The target is the small acid-soluble spore protein Tlp from Alkalicoccobacillus.

Target sequence: MANPDNRTDNAQKIKEIINHTEQKINETEHFIAAHGDEMDDHDKQDITDKNKRRETSINSLRHEIEDES

Starting antibody, heavy chain (HC) then light chain (LC), each numbered sequentially from its own first residue: VH: QVQLVQSGAEVKETGESLNISCKVSGNSLKDDVISWVRQMPGNGLEWMGRIVPENSVTNYRPSFQGHVTISADKSTSTAYLQWRSLKASDTAMYYCARGILIETKRRIIYGPILIWGQGTMVTVSS VL: EIVMTQSPLTLPVTPGAPASISCRSSQSLVDIYGMTFLDWYLQKPGQSPQLLIYLVSSRYSGVPDRFSGSGSGTDFTLKISRVEAEDVGVYYCMQNGNLPDFGQGTRLEIK

Here is the predicted structure of the unmutated complex.
Amino acid sequence: MANPDNRTDNAQKIKEIINHTEQKINETEHFIAAHGDEMDDHDKQDITDKNKRRETSINSLRHEIEDES
Amino acid sequence: QVQLVQSGAEVKETGESLNISCKVSGNSLKDDVISWVRQMPGNGLEWMGRIVPENSVTNYRPSFQGHVTISADKSTSTAYLQWRSLKASDTAMYYCARGILIETKRRIIYGPILIWGQGTMVTVSS
Amino acid sequence: EIVMTQSPLTLPVTPGAPASISCRSSQSLVDIYGMTFLDWYLQKPGQSPQLLIYLVSSRYSGVPDRFSGSGSGTDFTLKISRVEAEDVGVYYCMQNGNLPDFGQGTRLEIK
């Protein structure tokens, strides 16, 4: 039987990872908005592609929290 | 809210070793750049060095090269600033701070320092 | 190493008045890709520093719009359109293009 404290601890850890990853998306989106005109299109695409992977990871983590609640 | 939580204040003597820590909320330091900044009593901010925990690449201001060691442990999401032998001139407030590493196929950009720890006061008596 | 020189070092301001802080670098901060890595920080009394402006003129999230940054090359300016009591502290510019360098700081005071 899982320890009740472990279940709460896991959910909090997952929320922190989601928050951290959301901050990275926001930080890089603001960076592109501030200076995208100065950036090569391939660099912008690379950053955008990485943010798509971050969004996928966030969605997976949110489903994991739902199963544990 | 991503937070950086530093270890507590230290009172040490000249010649002692010290390791202070900076824990970043979340499970991974992926795409993070962790910097250490010194502020001597009554003085301004002084960038000491940084680490990219993902690949352990470190850069030091030359005046700190060889005097301090910056390291990180991804499994605990913690960065470290270490001295092998403290000097009285090491008395200062030490901040860790986080920025994002922006890496594309053709370049690496160290993003601005966004989030700061609360600071660790280190007092070194001779 | 890039020397970052701020002026003035102490800036007394009447509440509600504008303030302007200059930062000059010993060499151009424009990198080979055309980006300028100049950031501004505020350290309020007893607090950790906080980011105000990055990349010369971009306000960080939550920073009031009375703060603005401008400049190019080696000359940069932080402006506060109307100084409030909570703006008291030490303002630092920092170049972030190679190994970062802070300016020596400008202490903003209410007179």

All structures here are computed models, and every verdict on binding is a prediction resting on how the modelled interface looks, not on a measurement.

### Trial 1: HC I102V with LC M35K

The reference was at first the starting design. In its third heavy-chain loop, CDR-H3, HC I102 lay against target T28, F31 and I47. In CDR-L1, LC M35 covered target F31. The first change trimmed a greasy side chain; the second replaced one with a positive charge.

The pair was predicted to be harmless, neither helping nor hurting, and the reference stayed as it was. HC V102 kept F31 and I47 but lost T28. LC K35 left F31, formed a salt bridge with target E38 and hydrogen-bonded to the backbone of A34 and H35. The new polar contacts may simply have offset the lost hydrophobic ones.

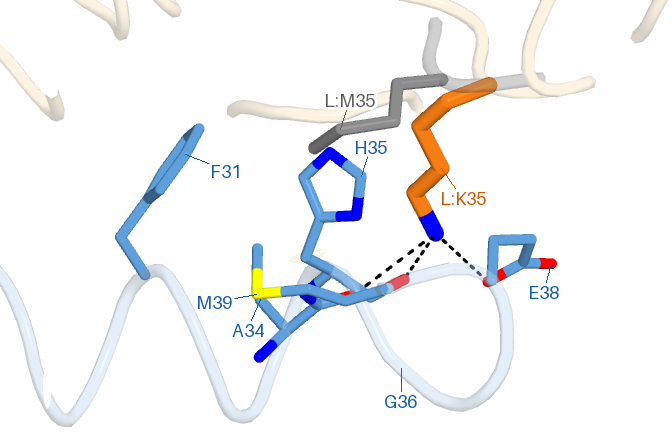
LC M35K, with the old side chain in gray, the new one in orange and target F31, A34, H35, G36, E38 and M39 in blue. These views use one predicted model apiece and draw its polar contacts as dashes; the discussion ignores those that don't recur across predictions.

### Trial 2: HC K30H with HC I109F

HC K30, in CDR-H1, hydrogen-bonded through its backbone to target K24, while its positive charge sat near that of target K50. HC I109, in CDR-H3, rested on target F31. Histidine would ease the like-charge crowding, and phenylalanine would set one aromatic ring against another.

Predicted binding was level with the reference, which was kept. HC H30 preserved the backbone bond to K24, and HC F109 still met F31. LC F37 also reached F31, but HC S25 lost a backbone hydrogen bond to target H20. With the main contacts largely conserved, little difference is unsurprising.

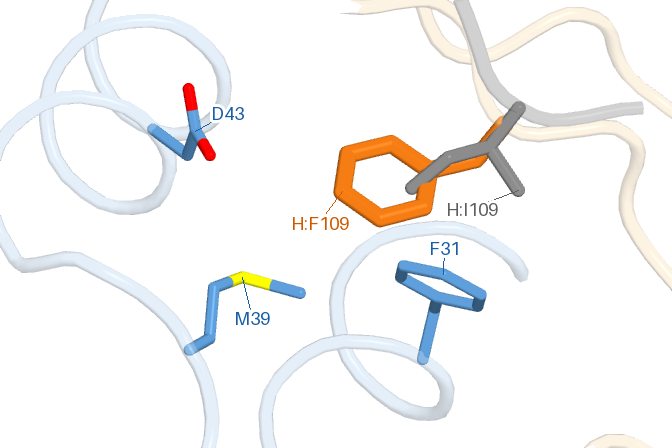
HC I109F, drawn with target F31, M39 and D43.

### Trial 3: HC K105R with LC L55T

HC K105, in CDR-H3, made a salt bridge and a backbone hydrogen bond to target D46. LC L55, in CDR-L2, packed on target F31 and H35 and bonded to H35 through its backbone. One change swapped one positive side chain for another; the other put a smaller, more polar residue on the light chain.

This design was predicted to improve binding by a large margin and became the new reference, carrying both changes forward. HC R105 kept its bonds to D46 and added contact with target H42. LC T55 gave up F31 and the backbone bond but touched A34 and H35. Elsewhere, HC P112 reached F31, LC M35 reached E38, and the backbone of LC T36 bonded to E38. Arginine's larger charged group may suit this acidic patch, but the trial cannot divide the credit.

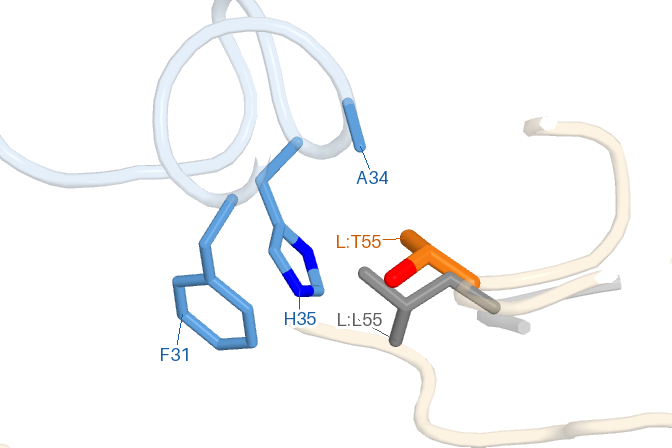
LC L55T, drawn with target F31, A34 and H35.

### Trial 4: HC G26Y with HC T104Y

HC G26, in CDR-H1, grazed target E16, I17 and H20. HC T104, in CDR-H3, hydrogen-bonded to target D43 and packed against D43, D46 and I47. Both changes installed a large aromatic side chain where a small residue had been.

The double change was predicted to impair binding severely, so the reference was retained. The model offered no trustworthy placement for either tyrosine, leaving no new contacts to interpret. Bulk in a closely packed region is a plausible cause, though which tyrosine did the harm is unknown.

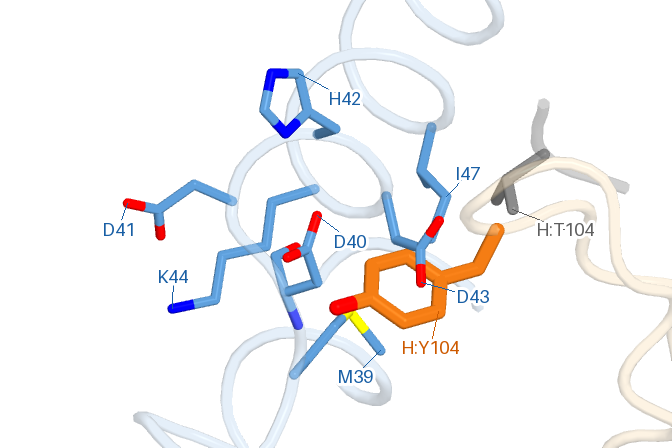
HC T104Y, laid onto the pose of the earlier design, with target M39, D40, D41, H42, D43, K44 and I47.

### Trial 5: HC P112G

HC P112, near the end of CDR-H3, packed on target F31. Glycine removes the side chain altogether.

The variant ranked lower than the reference by prediction and was not carried forward. HC G112 had no lasting contact with the target, and LC M35 also let go of target M39. Losing nonpolar surface beside F31 probably accounts for at least part of the drop.

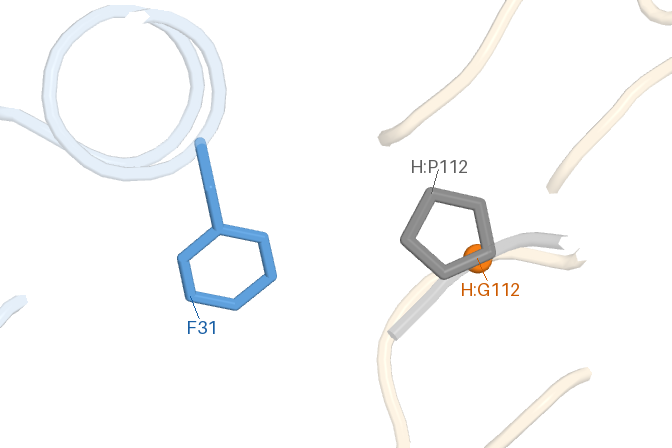
HC P112G, drawn with target F31.

### Trial 6: LC T36Y

LC T36, in CDR-L1, used its backbone to hydrogen-bond to E38 in the target's loop. The change kept a hydroxyl group but added a bulky aromatic ring.

Predicted binding fell far below that of the reference, which remained in place. The backbone bond was gone, and LC Y36 made only slight contact with target H35 and E38. The larger side chain may not have fitted while the backbone stayed close to E38.

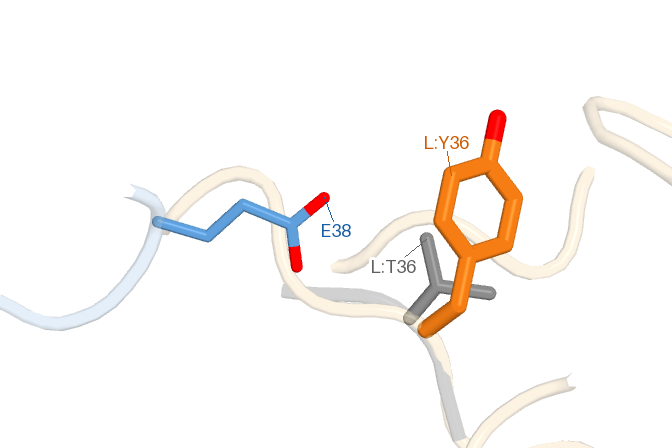
LC T36Y, drawn with target E38.

### Trial 7: HC R98S with HC L114M

These two CDR-H3 residues both faced target E27, HC R98 through a salt bridge and HC L114 through packing. Serine would remove the charge, while methionine would remain hydrophobic.

The pair was predicted to be harmful, and the reference did not change. HC S98 lost its hold on the target, whereas HC M114 still packed on E27. LC Y60 gained contact with E27, but HC P112 left F31, and LC M35 and LC T36 lost their contacts with E38. The lost charge pairing may have contributed, but neither change was tested alone.

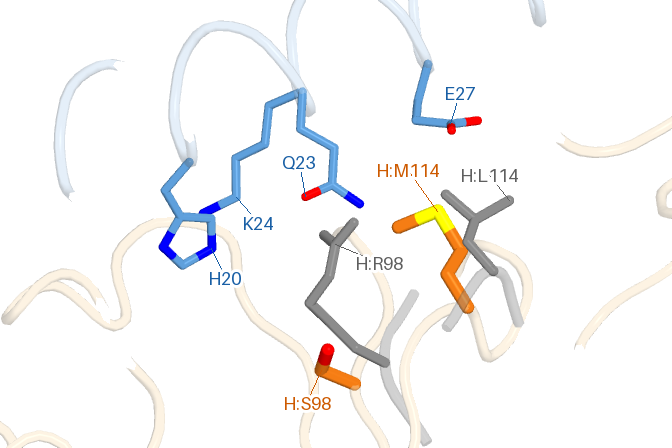
HC R98S and HC L114M, drawn with target H20, Q23, K24 and E27.

### Trial 8: LC G34L

LC G34, in CDR-L1, sat at the rim of the interface, only just meeting target E38. Leucine gave this position a sizeable hydrophobic side chain.

The change was predicted to be harmless, with no gain to justify replacing the reference. LC L34 met E38 as faintly as glycine had. A nonpolar side chain has little to offer an acidic residue, which fits the flat result.

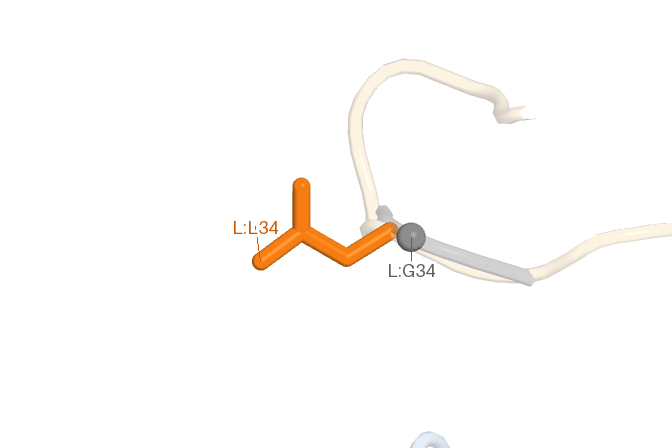
LC G34L, with no target residue close enough to be drawn.

### Trial 9: HC R105P

HC R105, carried forward from Trial 3, packed on target H42 and D46, and held D46 by a salt bridge and a backbone hydrogen bond. Proline is uncharged, and its ring restricts the backbone.

Replacing the arginine was predicted to be very harmful, and the reference stood. No reliable position emerged for HC P105, so its contacts cannot be read. Loss of the positive charge opposite D46, a stiffer backbone, or both would fit the result.

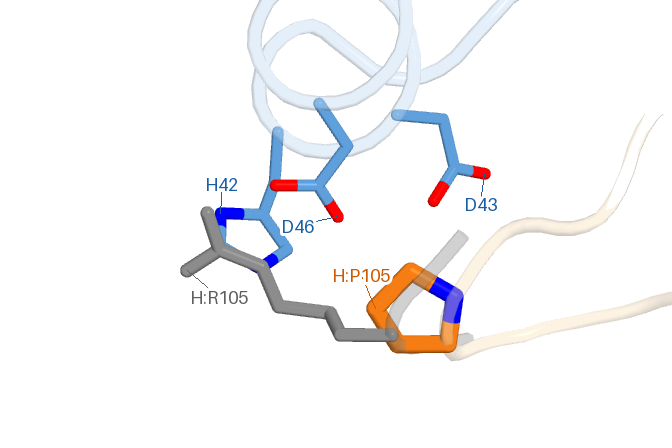
HC R105P, drawn with target H42, D43 and D46.

### Trial 10: HC R106S

HC R106, next along CDR-H3, packed on target D40 and formed salt bridges with D40 and D43. Serine is short and neutral, able to hydrogen-bond but not to pair charges.

The variant was predicted to impair binding, so the reference went on unchanged. HC S106 kept a hydrogen bond to D43 but lost D40. HC S25 and HC R98 gained contacts with target H20, while HC P112, LC T36 and LC F37 lost contacts with F31, E38 and H35 respectively. One polar bond probably could not replace the charge pairing with two aspartates.

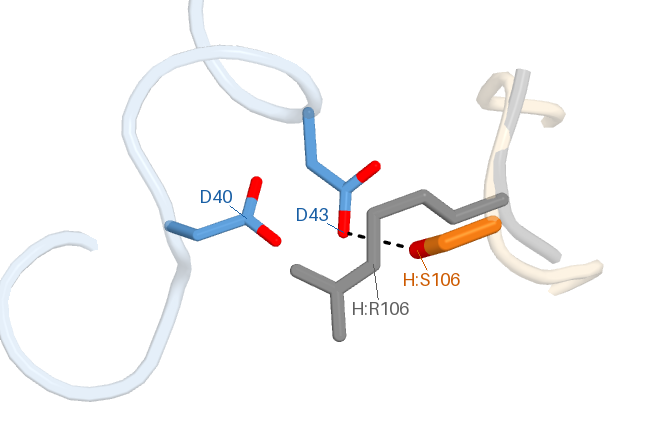
HC R106S, drawn with target D40 and D43.

### Trial 11: HC K30E with HC T104H

HC K30 still bonded to target K24 through its backbone, and HC T104 still bonded to D43 while packing on D43, D46 and I47. The first change reversed a charge; the second put a larger ring in place of threonine.

Together they ranked far lower in the predictions, and the reference was kept. Neither new residue was placed with confidence. A negative charge near target lysines might have been expected to help, so charge alone does not explain the result. Histidine's size at HC 104 is a possible cause, but the pair leaves that open.

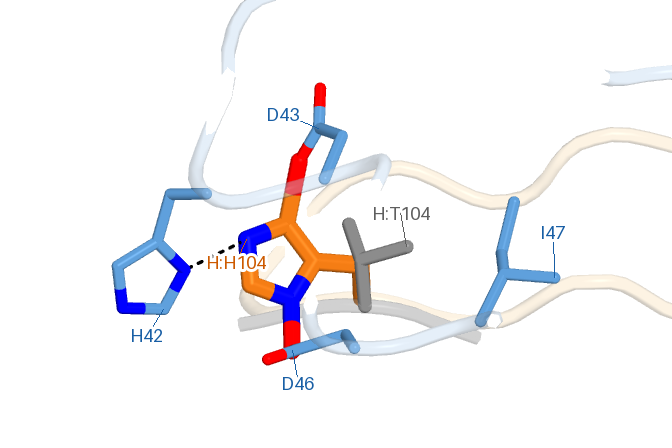
HC T104H, drawn with target H42, D43, D46 and I47.

### Trial 12: HC I109F

This change returned alone, now in the reference that already held HC R105 and LC T55. HC I109 packed on target F31.

It was predicted to improve binding, and HC F109 joined the reference. The phenylalanine covered M39 and D43 as well as F31, and HC I100 gained contact with E27, although HC D32 lost its salt bridge with K24. The broader nonpolar and aromatic contact is a likely reason. In Trial 2, where the same residue met only F31, it came with HC K30H and in a different background.

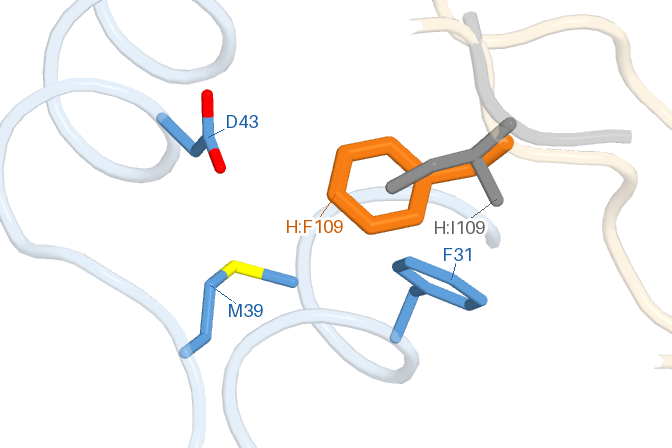
HC I109F in the later reference, drawn with target F31, M39 and D43.

### Trial 13: HC G26S with LC I32R

HC G26 lightly touched target E16 and H20, and LC I32, in CDR-L1, had no settled contact. Serine is a small polar step up from glycine; arginine is long and charged.

By prediction the pair matched the reference without surpassing it, so neither change was adopted. HC S26 gained a hydrogen bond to H20 and packed on it, while LC R32 still found no partner. The contacts do not show why the added bond brought no benefit.

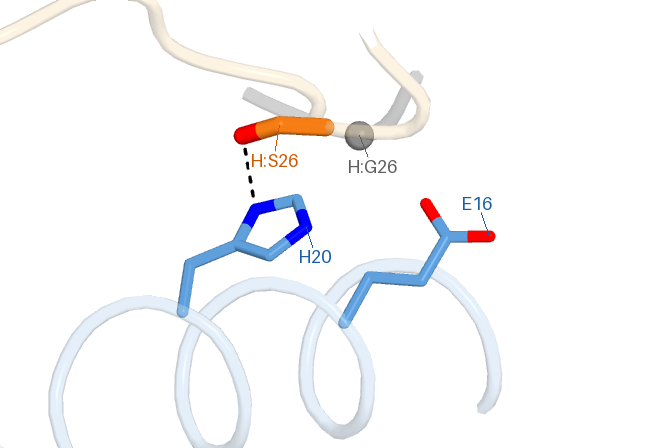
HC G26S, drawn with target E16 and H20.

### Trial 14: HC R98Y with HC G99S

HC R98 made a salt bridge with target E27, while its neighbor HC G99 had no steady contact. Tyrosine traded the charge for an aromatic ring, and serine added a small polar group.

The pair was predicted to be helpful, and both changes entered the reference. HC Y98 only brushed target K24, and HC S99 made no lasting contact. The salt bridge to E27 was gone, but HC D32 regained its own with K24. That recovery may have helped, yet the contacts do not fully explain the gain or separate the two changes.

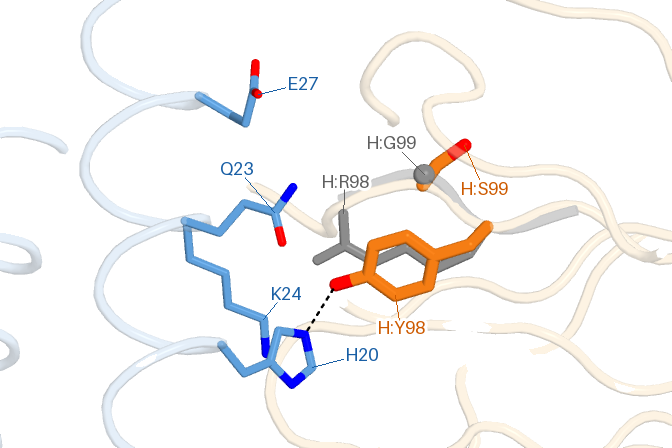
HC R98Y and HC G99S, drawn with target H20, Q23, K24 and E27.

### Trial 15: HC R107V

HC R107, in CDR-H3, lay at the edge of target D43, touching it lightly. Valine is shorter, nonpolar and uncharged.

The change ranked lower in the predictions, and the reference was left intact. HC V107 touched D43 just as lightly, but HC P112 lost F31 and LC T36 lost its backbone bond to E38. Removing a positive charge near an acidic residue is a reasonable, though unproven, explanation.

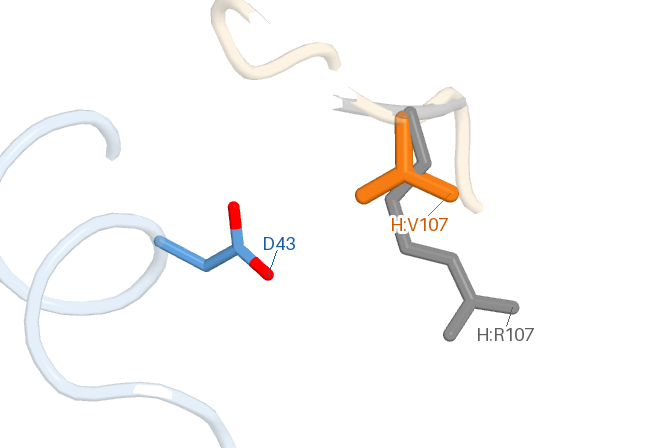
HC R107V, drawn with target D43.

### The final design

The last reference was the overall best. It carried HC R98Y, G99S, K105R and I109F with LC L55T, and was predicted to bind far better than the starting design.

Final antibody, HC then LC: VH: QVQLVQSGAEVKETGESLNISCKVSGNSLKDDVISWVRQMPGNGLEWMGRIVPENSVTNYRPSFQGHVTISADKSTSTAYLQWRSLKASDTAMYYCAYSILIETRRRIFYGPILIWGQGTMVTVSS VL: EIVMTQSPLTLPVTPGAPASISCRSSQSLVDIYGMTFLDWYLQKPGQSPQLLIYTVSSRYSGVPDRFSGSGSGTDFTLKISRVEAEDVGVYYCMQNGNLPDFGQGTRLEIK

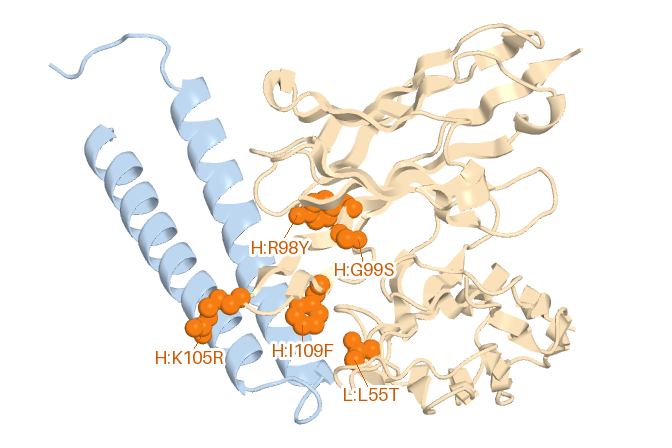
The whole final complex, with the target in pale blue, the binder in pale orange and the side chains that differ from the start as orange spheres.

### What this target wants from a binder

The predictions favor positive side chains in CDR-H3 facing the target's acidic D40, D43 and D46. Arginine suited HC 105 and 106, and replacing it at HC 107 also cost predicted binding. Proline at HC 105 is best avoided.

Around target F31, they favor hydrophobic contact: phenylalanine at HC 109, at least in the later background, and proline rather than glycine at HC 112. Threonine is the cautious choice at HC 104, since both designs with a larger ring there fared badly, though each carried a second change. LC 36 favors threonine over tyrosine, keeping the backbone bond to E38.

The salt bridge from HC 98 to E27 appears dispensable, since tyrosine there, alongside HC G99S, came out ahead. HC D31 and D32 pair with target K24, K50 and R54, a sensible match of charges that no trial tested directly. LC 34 offers little leverage.